# Reading the BlaR1 strand and helix through a nanobody's CDR2

One glutamate stands out in this site: it is the only acidic residue there, and it sits on a helix whose other contact residues are mostly greasy. Beside that helix runs a strand rich in aromatic and nonpolar side chains. A binder must therefore satisfy a nonpolar surface, a strand backbone and a lone negative charge together.

The target is BlaR1, the sensor-transducer through which certain bacteria detect beta-lactam antibiotics and switch on resistance. The sequence used here may be a single domain of it.

Target sequence: MIKKNEKYELYGKTGTGIVNGKYNNGWFVGYVITNHDKYYFATHLSDGNPSGKNAELISEKILKEMGVLNGQ

The binder is a nanobody, numbered sequentially along the chain shown rather than by an antibody scheme.

Starting binder sequence: QVQLQESGGGLVQAGGSLRLSCAASGNIEGLDYMGWYRQAPGKEREFVAAIYKNVMAMYADSVKGRFTISRDNAKNTVYLQMNSLKPEDTAVYYCASDKKNYWGQGTQVTVSS

Co-folded model of the target and the binder:
Amino acid sequence: MIKKNEKYELYGKTGTGIVNGKYNNGWFVGYVITNHDKYYFATHLSDGNPSGKNAELISEKILKEMGVLNGQ
Amino acid sequence: QVQLQESGGGLVQAGGSLRLSCAASGNIEGLDYMGWYRQAPGKEREFVAAIYKNVMAMYADSVKGRFTISRDNAKNTVYLQMNSLKPEDTAVYYCASDKKNYWGQGTQVTVSS
């Protein structure tokens, strides 16, 4: 469990691919449970600052922007 | 102004596959979100799948593992690959974009037993 509050529970796993000592890709795969629904998602970053932590942060930002998390 | 056009619907036997397309045109600059919703007779419209900037795909629990969403940015087209179709997947499928501000007219999918 990554995050839980009165509106949702967020679960997932991250990963970071490192090539030649540098981040090459990042991913976050998980699901979110709301009062009404369960949504599965997968996020993959391959440029910019591509870490698993950034994939998780971007996933949370996108879920909020779409209204899934109801907290924004 | 954005126009969305769905295609690829039809009649298929249970267990079969269909691929839906949604082509976007018009002022499509900055379209980050594109997704699929469906509405069966007598039911409210429900979320199926969405893709955001080719970095995140999201699915309803009912279609996870059977449906795959993808995007071709060169064609401004989003696809929904629907496998292992069931009669309960029968619905009008709508393409939507930009936080549901734009909708297509829908394409019928009918899955017979």

Everything below, structures and verdicts alike, comes from computation; nothing has been tested at the bench.

The glutamate is Glu65. Its helix also offers Ser59, Ile62, Leu63 and Met66, and the strand runs from Lys38 to Leu45. In the starting model, the binder's CDR2 lies along that strand. Val55, Ala57, Tyr59 and Asp61 of the binder make backbone-to-backbone hydrogen bonds with target His44, Ala42, Tyr40 and Lys38. Between these positions, binder Met56 and Met58 reach into the nonpolar surface. Each candidate below changes one or two binder residues and is compared with the parent, the best design so far.

## CDR3 beside Glu65

The first candidate carries Y59F and K99A. In the parent, Tyr59 in CDR2 bonds through its backbone to the backbone of target Tyr40, while Lys99 in CDR3 rests against Glu65. The pair is predicted to be tolerated, ranking about level with the parent, which stays in place. Phe59 keeps the backbone bond, and Ala99 has no lasting contact with the target. The likely reading is that the bond at position 59 does not need the tyrosine's hydroxyl, since the backbone makes it.

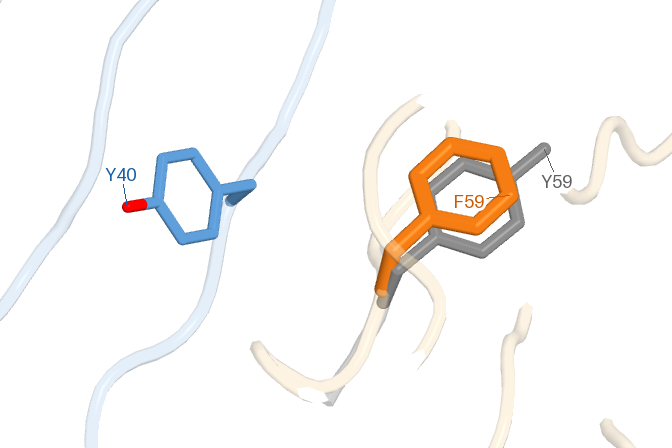
Close-up of Y59F beside target Tyr40, with the old side chain in gray, the new one in orange and the target residue in blue. These views use one predicted model apiece and draw its polar contacts as dashes; the text follows the consensus of the predictions, so the two can differ.

The next candidate pairs M58Y with K99E. Met58 in CDR2 touches target Tyr39, Phe41, Met66 and Val68, and Lys99 again lies against Glu65. This candidate ranks far lower, and the parent is kept. The model does not settle on a trustworthy binding arrangement, so there are no new contacts to interpret. One inference is that Glu99 would bring a second negative charge towards Glu65, but the bulkier Tyr58 could equally be at fault, and nothing here separates them.

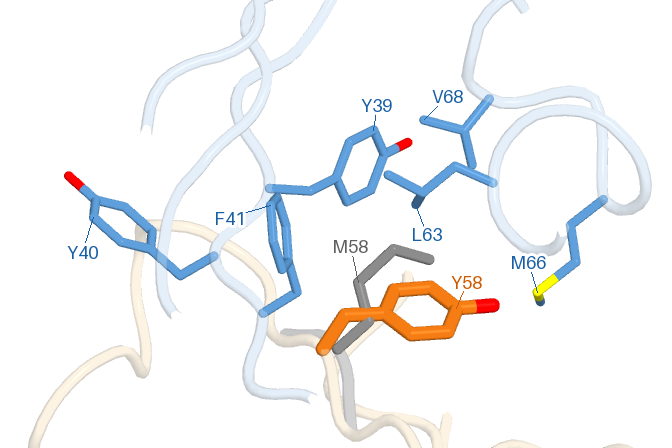
Close-up of M58Y with target Tyr39, Tyr40, Phe41, Leu63, Met66 and Val68.

K99R is then tried alone, replacing the lysine that leans on Glu65 with another positively charged residue. By the score it is neither superior nor inferior to the parent, which is retained. Arg99 makes no lasting contact with the target. Losing the lysine's contact seems to cost little, which suggests that it contributes only weakly to the predicted binding.

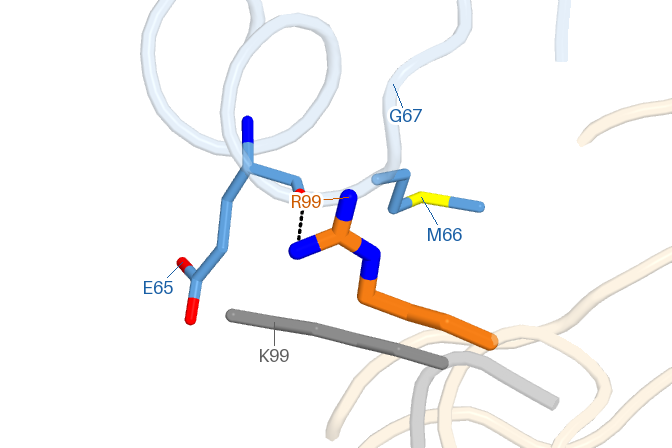
Close-up of K99R with target Glu65, Met66 and Gly67.

## The middle of CDR2, between strand and helix

Y33S and M56G come together in the next candidate. Tyr33 in CDR1 touches Met66. Met56 sits at the centre of CDR2 and meets Phe41 and Thr43 on the strand, and Ser59, Ile62 and Leu63 on the helix. The result is about even with the parent, which remains the reference. Ser33 now hydrogen-bonds to Glu65, while Gly56 has only marginal contact with Ala42, Thr43 and Ile62. Elsewhere, the side chain of binder Tyr37 hydrogen-bonds to the backbone of Met66, and binder Phe47 reaches Met66 and Val68, though Met58 lets go of Met66. These gains may offset what the glycine gives up.

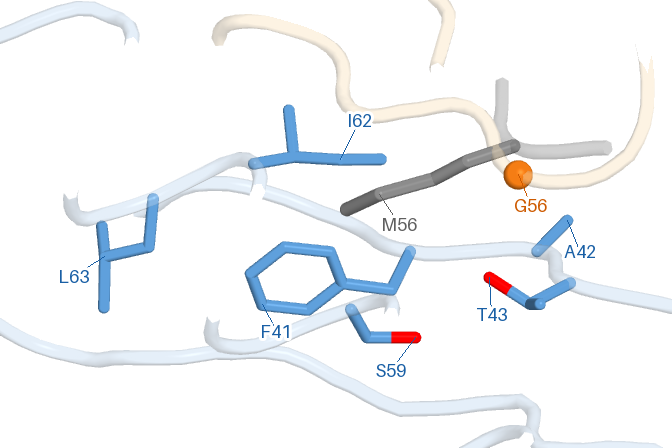
Close-up of M56G with target Phe41, Ala42, Thr43, Ser59, Ile62 and Leu63.

M56T tests the same central position by itself, swapping the long methionine and its five target contacts for a short, partly polar residue. The edit is predicted to be tolerated, with no real change in rank, and the parent carries on. Thr56 hydrogen-bonds to target Thr43 and still touches Ile62, but loses Phe41, Ser59 and Leu63. The new polar contact may make up for the lost nonpolar ones.

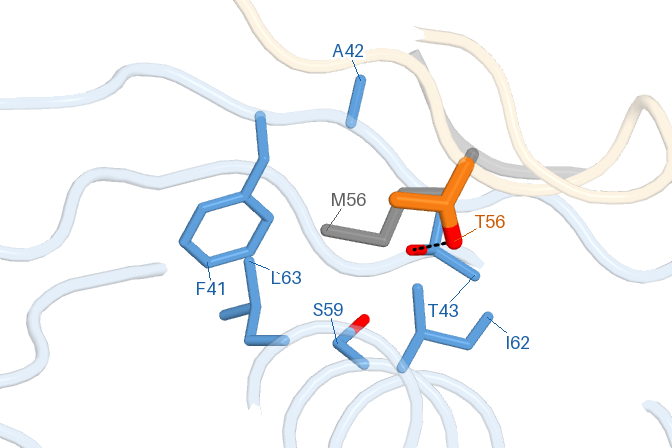
Close-up of M56T with target Phe41, Ala42, Thr43, Ser59, Ile62 and Leu63.

The following candidate combines V55A and Y59E, both in CDR2. Val55 bonds through its backbone to the backbone of His44 and places its side chain against Leu45; Tyr59 has its backbone bond to Tyr40. The pair is predicted to be damaging, ranking plainly below the parent, which is kept. Both backbone bonds survive, but Ala55 no longer reaches Leu45. The smaller side chain at 55 may explain part of the drop, although the new charge at 59 cannot be ruled out.

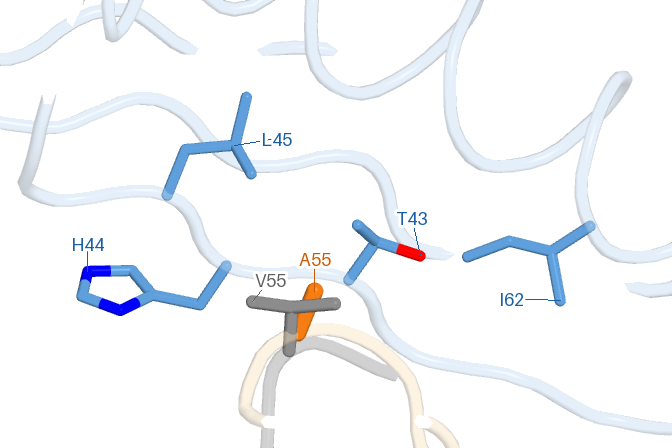
Close-up of V55A with target Thr43, His44, Leu45 and Ile62.

M56Y returns to the central position alone, putting a large aromatic ring where methionine meets Phe41, Thr43, Ser59, Ile62 and Leu63. It proves far inferior by the score, so the parent stands. The binder shifts on the target. Tyr56 now touches Leu45 and Ile58, and the backbone bonds from Val55 to His44 and from Ala57 to Ala42 are lost, as is Met58's contact with Tyr39. New contacts form from Tyr33 to Glu65, Phe47 to Met66 and Tyr52 to Lys61. The ring is probably too big for this position.

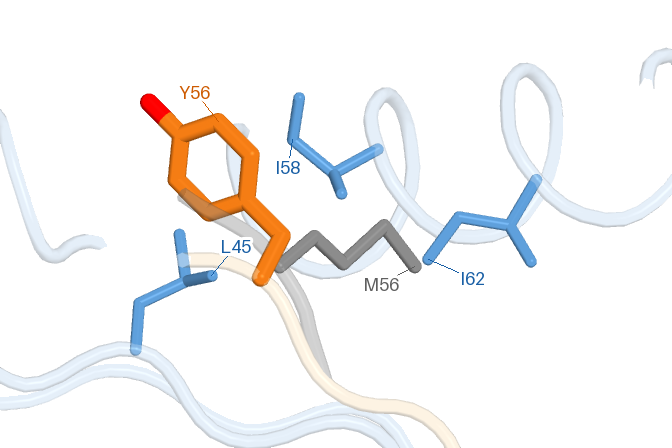
Close-up of M56Y with target Leu45, Ile58 and Ile62, the old binder laid onto the new pose.

## CDR2 from helix to strand

Y33M and Y52T arrive together. Tyr33 of CDR1 touches Met66, and Tyr52 of CDR2 touches Ile62, so both edits face the helix. The candidate ranks far lower than the parent, which is unchanged. No reliable placement emerges from the model, and so the contacts cannot explain the fall. Threonine's small size at 52 may leave Ile62 poorly covered, but that remains a guess while Y33M is present too.

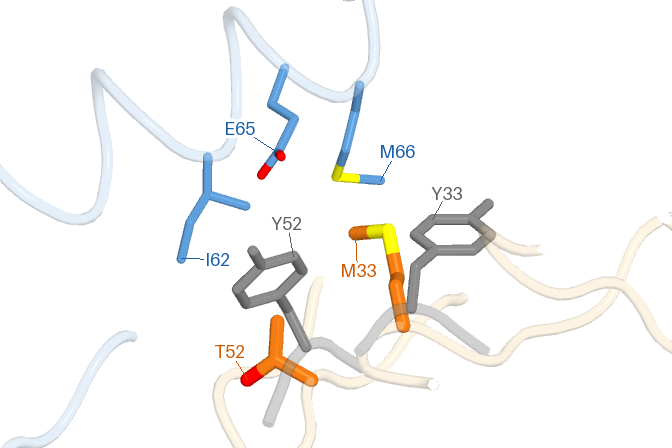
Close-up of Y33M and Y52T with target Ile62, Glu65 and Met66, the variant laid onto the earlier design's pose.

M56L and A57R are the next pair. Met56 has its five contacts across strand and helix, while Ala57 bonds through its backbone to the backbone of Ala42. This candidate ranks higher than the parent and replaces it, so Leu56 and Arg57 are carried forward. Leu56 keeps Phe41, Ser59, Ile62 and Leu63 and gives up only Thr43. Arg57 preserves the backbone bond, with no side-chain contact seen. Leucine is nonpolar and less flexible than methionine, which may help it here, but the share owed to each edit is unknown.

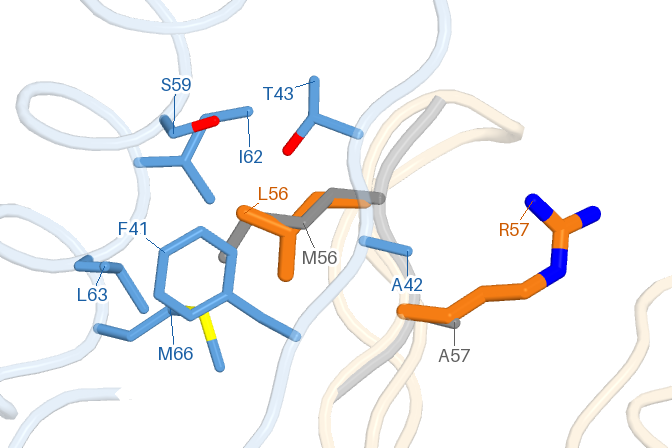
Close-up of M56L and A57R with target Phe41, Ala42, Thr43, Ser59, Ile62, Leu63 and Met66.

From this new parent, a candidate takes V55T and L56I. Val55 has its backbone bond to His44, and Leu56 touches Phe41, Ser59, Ile62 and Leu63. The combination is predicted to be strongly damaging, and the parent holds. Yet Thr55 keeps the backbone bond, and Ile56 retains most of its neighbours, trading Leu63 for Thr43. The contacts therefore do not account for so large a loss, and the two edits cannot be told apart.

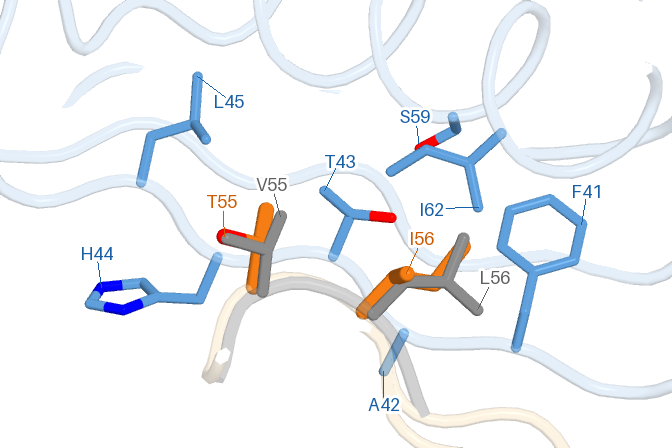
Close-up of L56I and V55T with target Phe41, Ala42, Thr43, His44, Leu45, Ser59 and Ile62.

Y52W and R57Y follow. In this parent, Tyr52 touches Ile62 and hydrogen-bonds to Glu65, and Arg57 has the backbone bond to Ala42. The change leaves the ranking about where it was, and the parent stays. Trp52 touches Ile62 and Met66, Tyr57 keeps the backbone bond, and Lys99 settles against Glu65. The wider contact with the helix may compensate for the lost hydrogen bond.

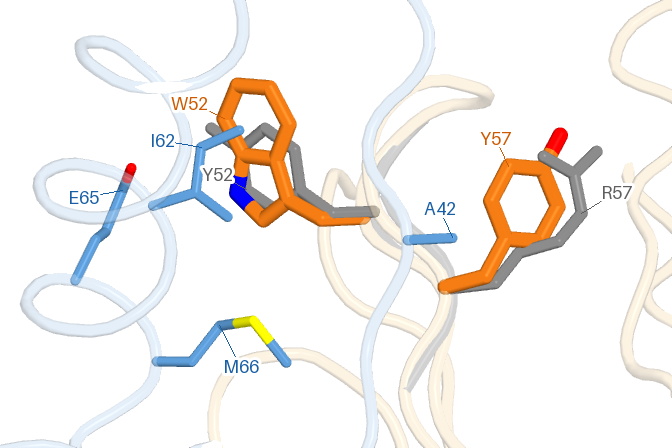
Close-up of Y52W and R57Y with target Ala42, Ile62, Glu65 and Met66.

## Positions 58 and 52, on either side of the centre

M58L stands alone, replacing a methionine that touches Tyr39, Phe41, Met66 and Val68. It is predicted to be advantageous and becomes the parent, so Leu58 is kept from here on. The contacts listed actually shrink to Tyr39 and Met66, so they do not explain the gain. Leucine stays nonpolar while being less flexible, which is a plausible but unproven reason.

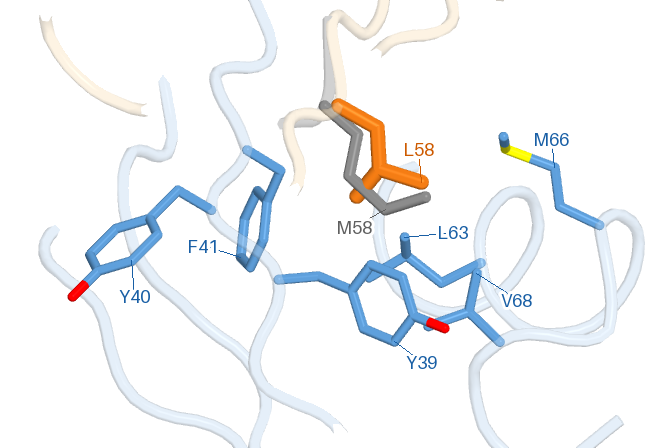
Close-up of M58L with target Tyr39, Tyr40, Phe41, Leu63, Met66 and Val68.

Y52K comes next, exchanging the tyrosine that touches Ile62 for a positively charged chain. The candidate ranks level with the parent, near enough, and is not adopted. Lys52 still touches Ile62 and forms a salt bridge with Glu65. The attraction between opposite charges perhaps balances the loss of the aromatic ring.

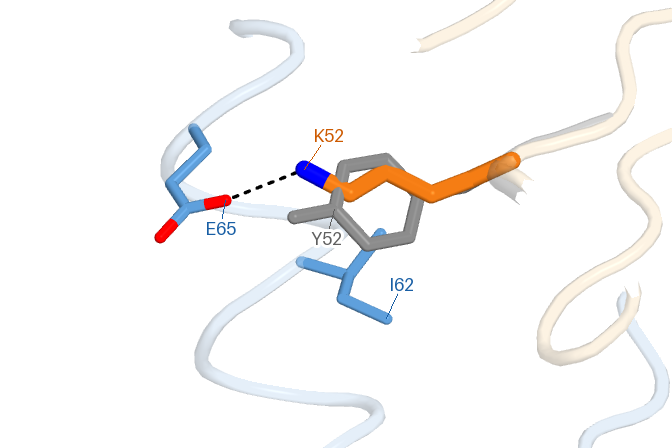
Close-up of Y52K with target Ile62 and Glu65.

The same position then receives the opposite charge in Y52D, joined by V55A. Tyr52 touches Ile62; Val55 has its backbone bond to His44 and lies against Leu45. By the score this candidate is far inferior, and the parent is untouched. Asp52 still touches Ile62, but Ala55 loses its backbone bond and keeps only faint contact with Ala42, Thr43 and His44. Repulsion between Asp52 and Glu65 may contribute, alongside the weakened hold at 55.

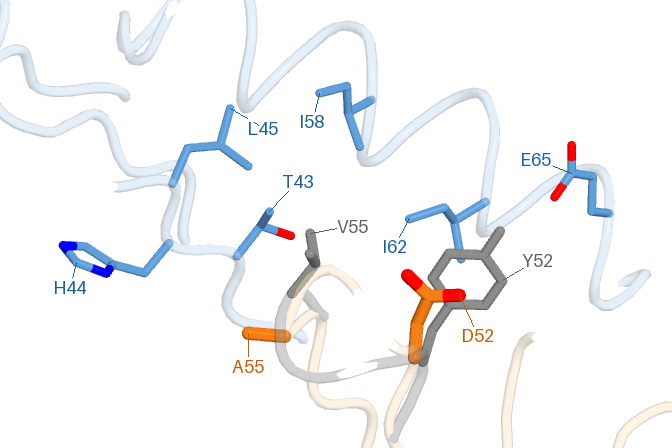
Close-up of V55A and Y52D with target Thr43, His44, Leu45, Ile58, Ile62 and Glu65.

Y33D and Y52W are now combined. Tyr33 touches Met66 and Tyr52 touches Ile62. The candidate is superior by the score and takes over as the parent, carrying Asp33 and Trp52 forward. Trp52 meets both Ile62 and Met66, while Asp33 has no lasting contact and binder Asp61 loses its contact with Lys38. Tryptophan's large nonpolar surface may suit the helix, but the benefit belongs to the pair as tested.

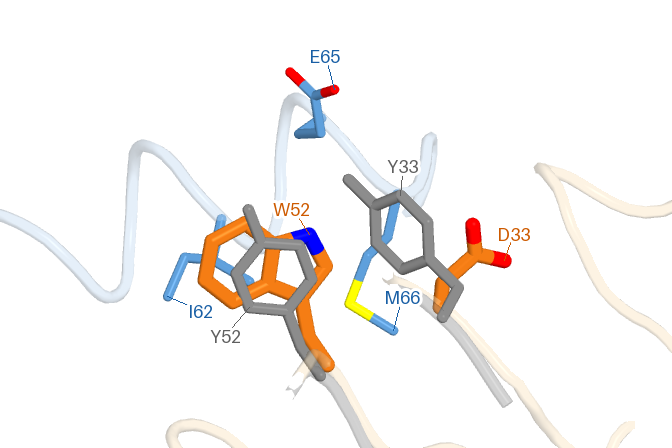
Close-up of Y52W and Y33D with target Ile62, Glu65 and Met66.

W52L asks whether that aromatic bulk can be exchanged for a smaller nonpolar chain, starting from a tryptophan that touches Ile62 and Met66. The answer by rank is a near tie, and Trp52 stays. Leu52 touches the same two residues. Around it, Asp33 gains Met66, binder Lys53 gains Ile62, and Val55 exchanges Ile62 for Thr43. Keeping a nonpolar side chain against the helix is probably what makes the edit tolerable.

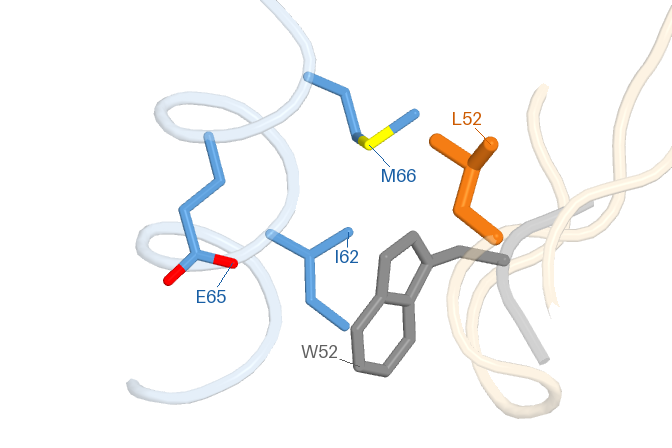
Close-up of W52L with target Ile62, Glu65 and Met66.

W52F and R57W form another pair, changing the tryptophan on Ile62 and Met66 and the arginine whose backbone bonds to Ala42. They are predicted to be tolerated, with no meaningful shift in rank, and the parent is retained. Phe52 touches Ile62, Glu65 and Met66. Trp57 keeps the backbone bond and adds contact with His44. Leu58 gains Leu63 and Asp61 regains Lys38, but Leu56 loses Phe41. Phe52 remains aromatic and nonpolar, which fits the small effect.

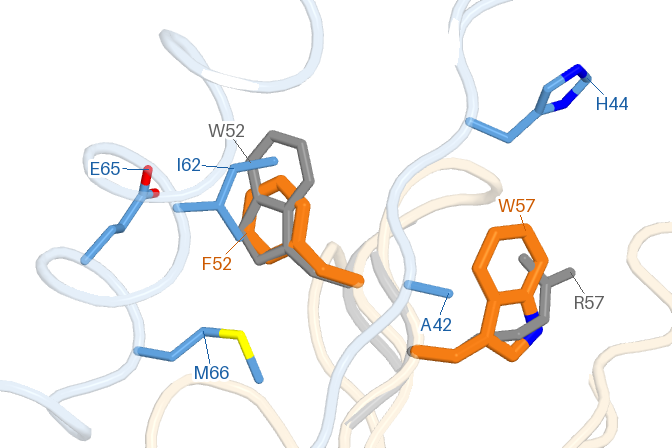
Close-up of W52F and R57W with target Ala42, His44, Ile62, Glu65 and Met66.

## The assembled interface

The best design overall is the parent carrying Y33D, Y52W, M56L, A57R and M58L. It ranks far higher than the starting binder, and the model is confident of its interface.

Final binder sequence: QVQLQESGGGLVQAGGSLRLSCAASGNIEGLDDMGWYRQAPGKEREFVAAIWKNVLRLYADSVKGRFTISRDNAKNTVYLQMNSLKPEDTAVYYCASDKKNYWGQGTQVTVSS

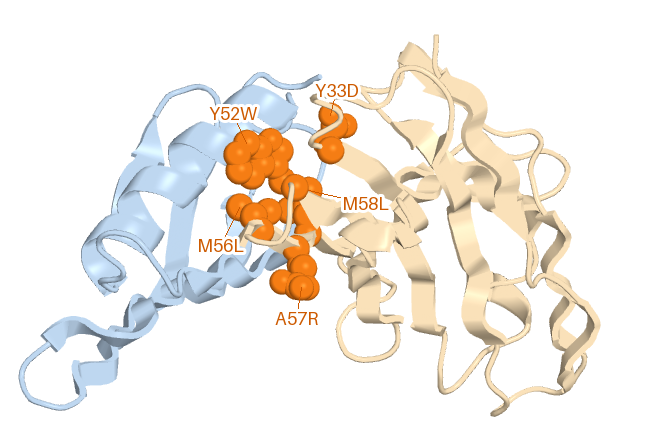
The whole final complex, with the target in pale blue, the binder in pale orange and the side chains that differ from the start as orange spheres.

## What this target wants from a binder

The predictions favor a CDR2 that runs along the target strand and fills the nonpolar surface beside it. In the final model, Val55, Arg57 and Tyr59 hold the backbones of His44, Ala42 and Tyr40. At 57, arginine, tyrosine and tryptophan all keep that bond, so the side chain looks flexible. At 59, phenylalanine is tolerated; glutamate appears only in a losing pair. Valine is the safest choice at 55, since alanine and threonine occur only in candidates that rank lower, though always with a second edit.

Position 56 carries the centre, touching Phe41, Ser59, Ile62 and Leu63. Leucine is favored there, with glycine and threonine tolerated in the earlier background. Tyrosine is the clear thing to avoid, while isoleucine is doubtful because it was tried only with V55T. At 58, leucine is the best supported choice, having improved the ranking by itself against Tyr39 and its neighbours; tyrosine is suspect, but was never tested alone.

Position 52 should cover Ile62 and, where possible, Met66. Tryptophan is in the best design, and leucine and phenylalanine come out about equal to it. Lysine can pair with Glu65 without improving the rank. Aspartate and threonine are best avoided, with the caution that each came with another edit.

The edges are more forgiving. Position 33 accepts serine or aspartate in the right company, and position 99 accepts arginine or alanine. A glutamate at 99, facing Glu65, is a risk that the predictions hint at but do not isolate. Framework residues Phe47, Asp61 and Lys64 complete the modelled interface against Tyr39 and Tyr40; they were never varied, so their importance remains open.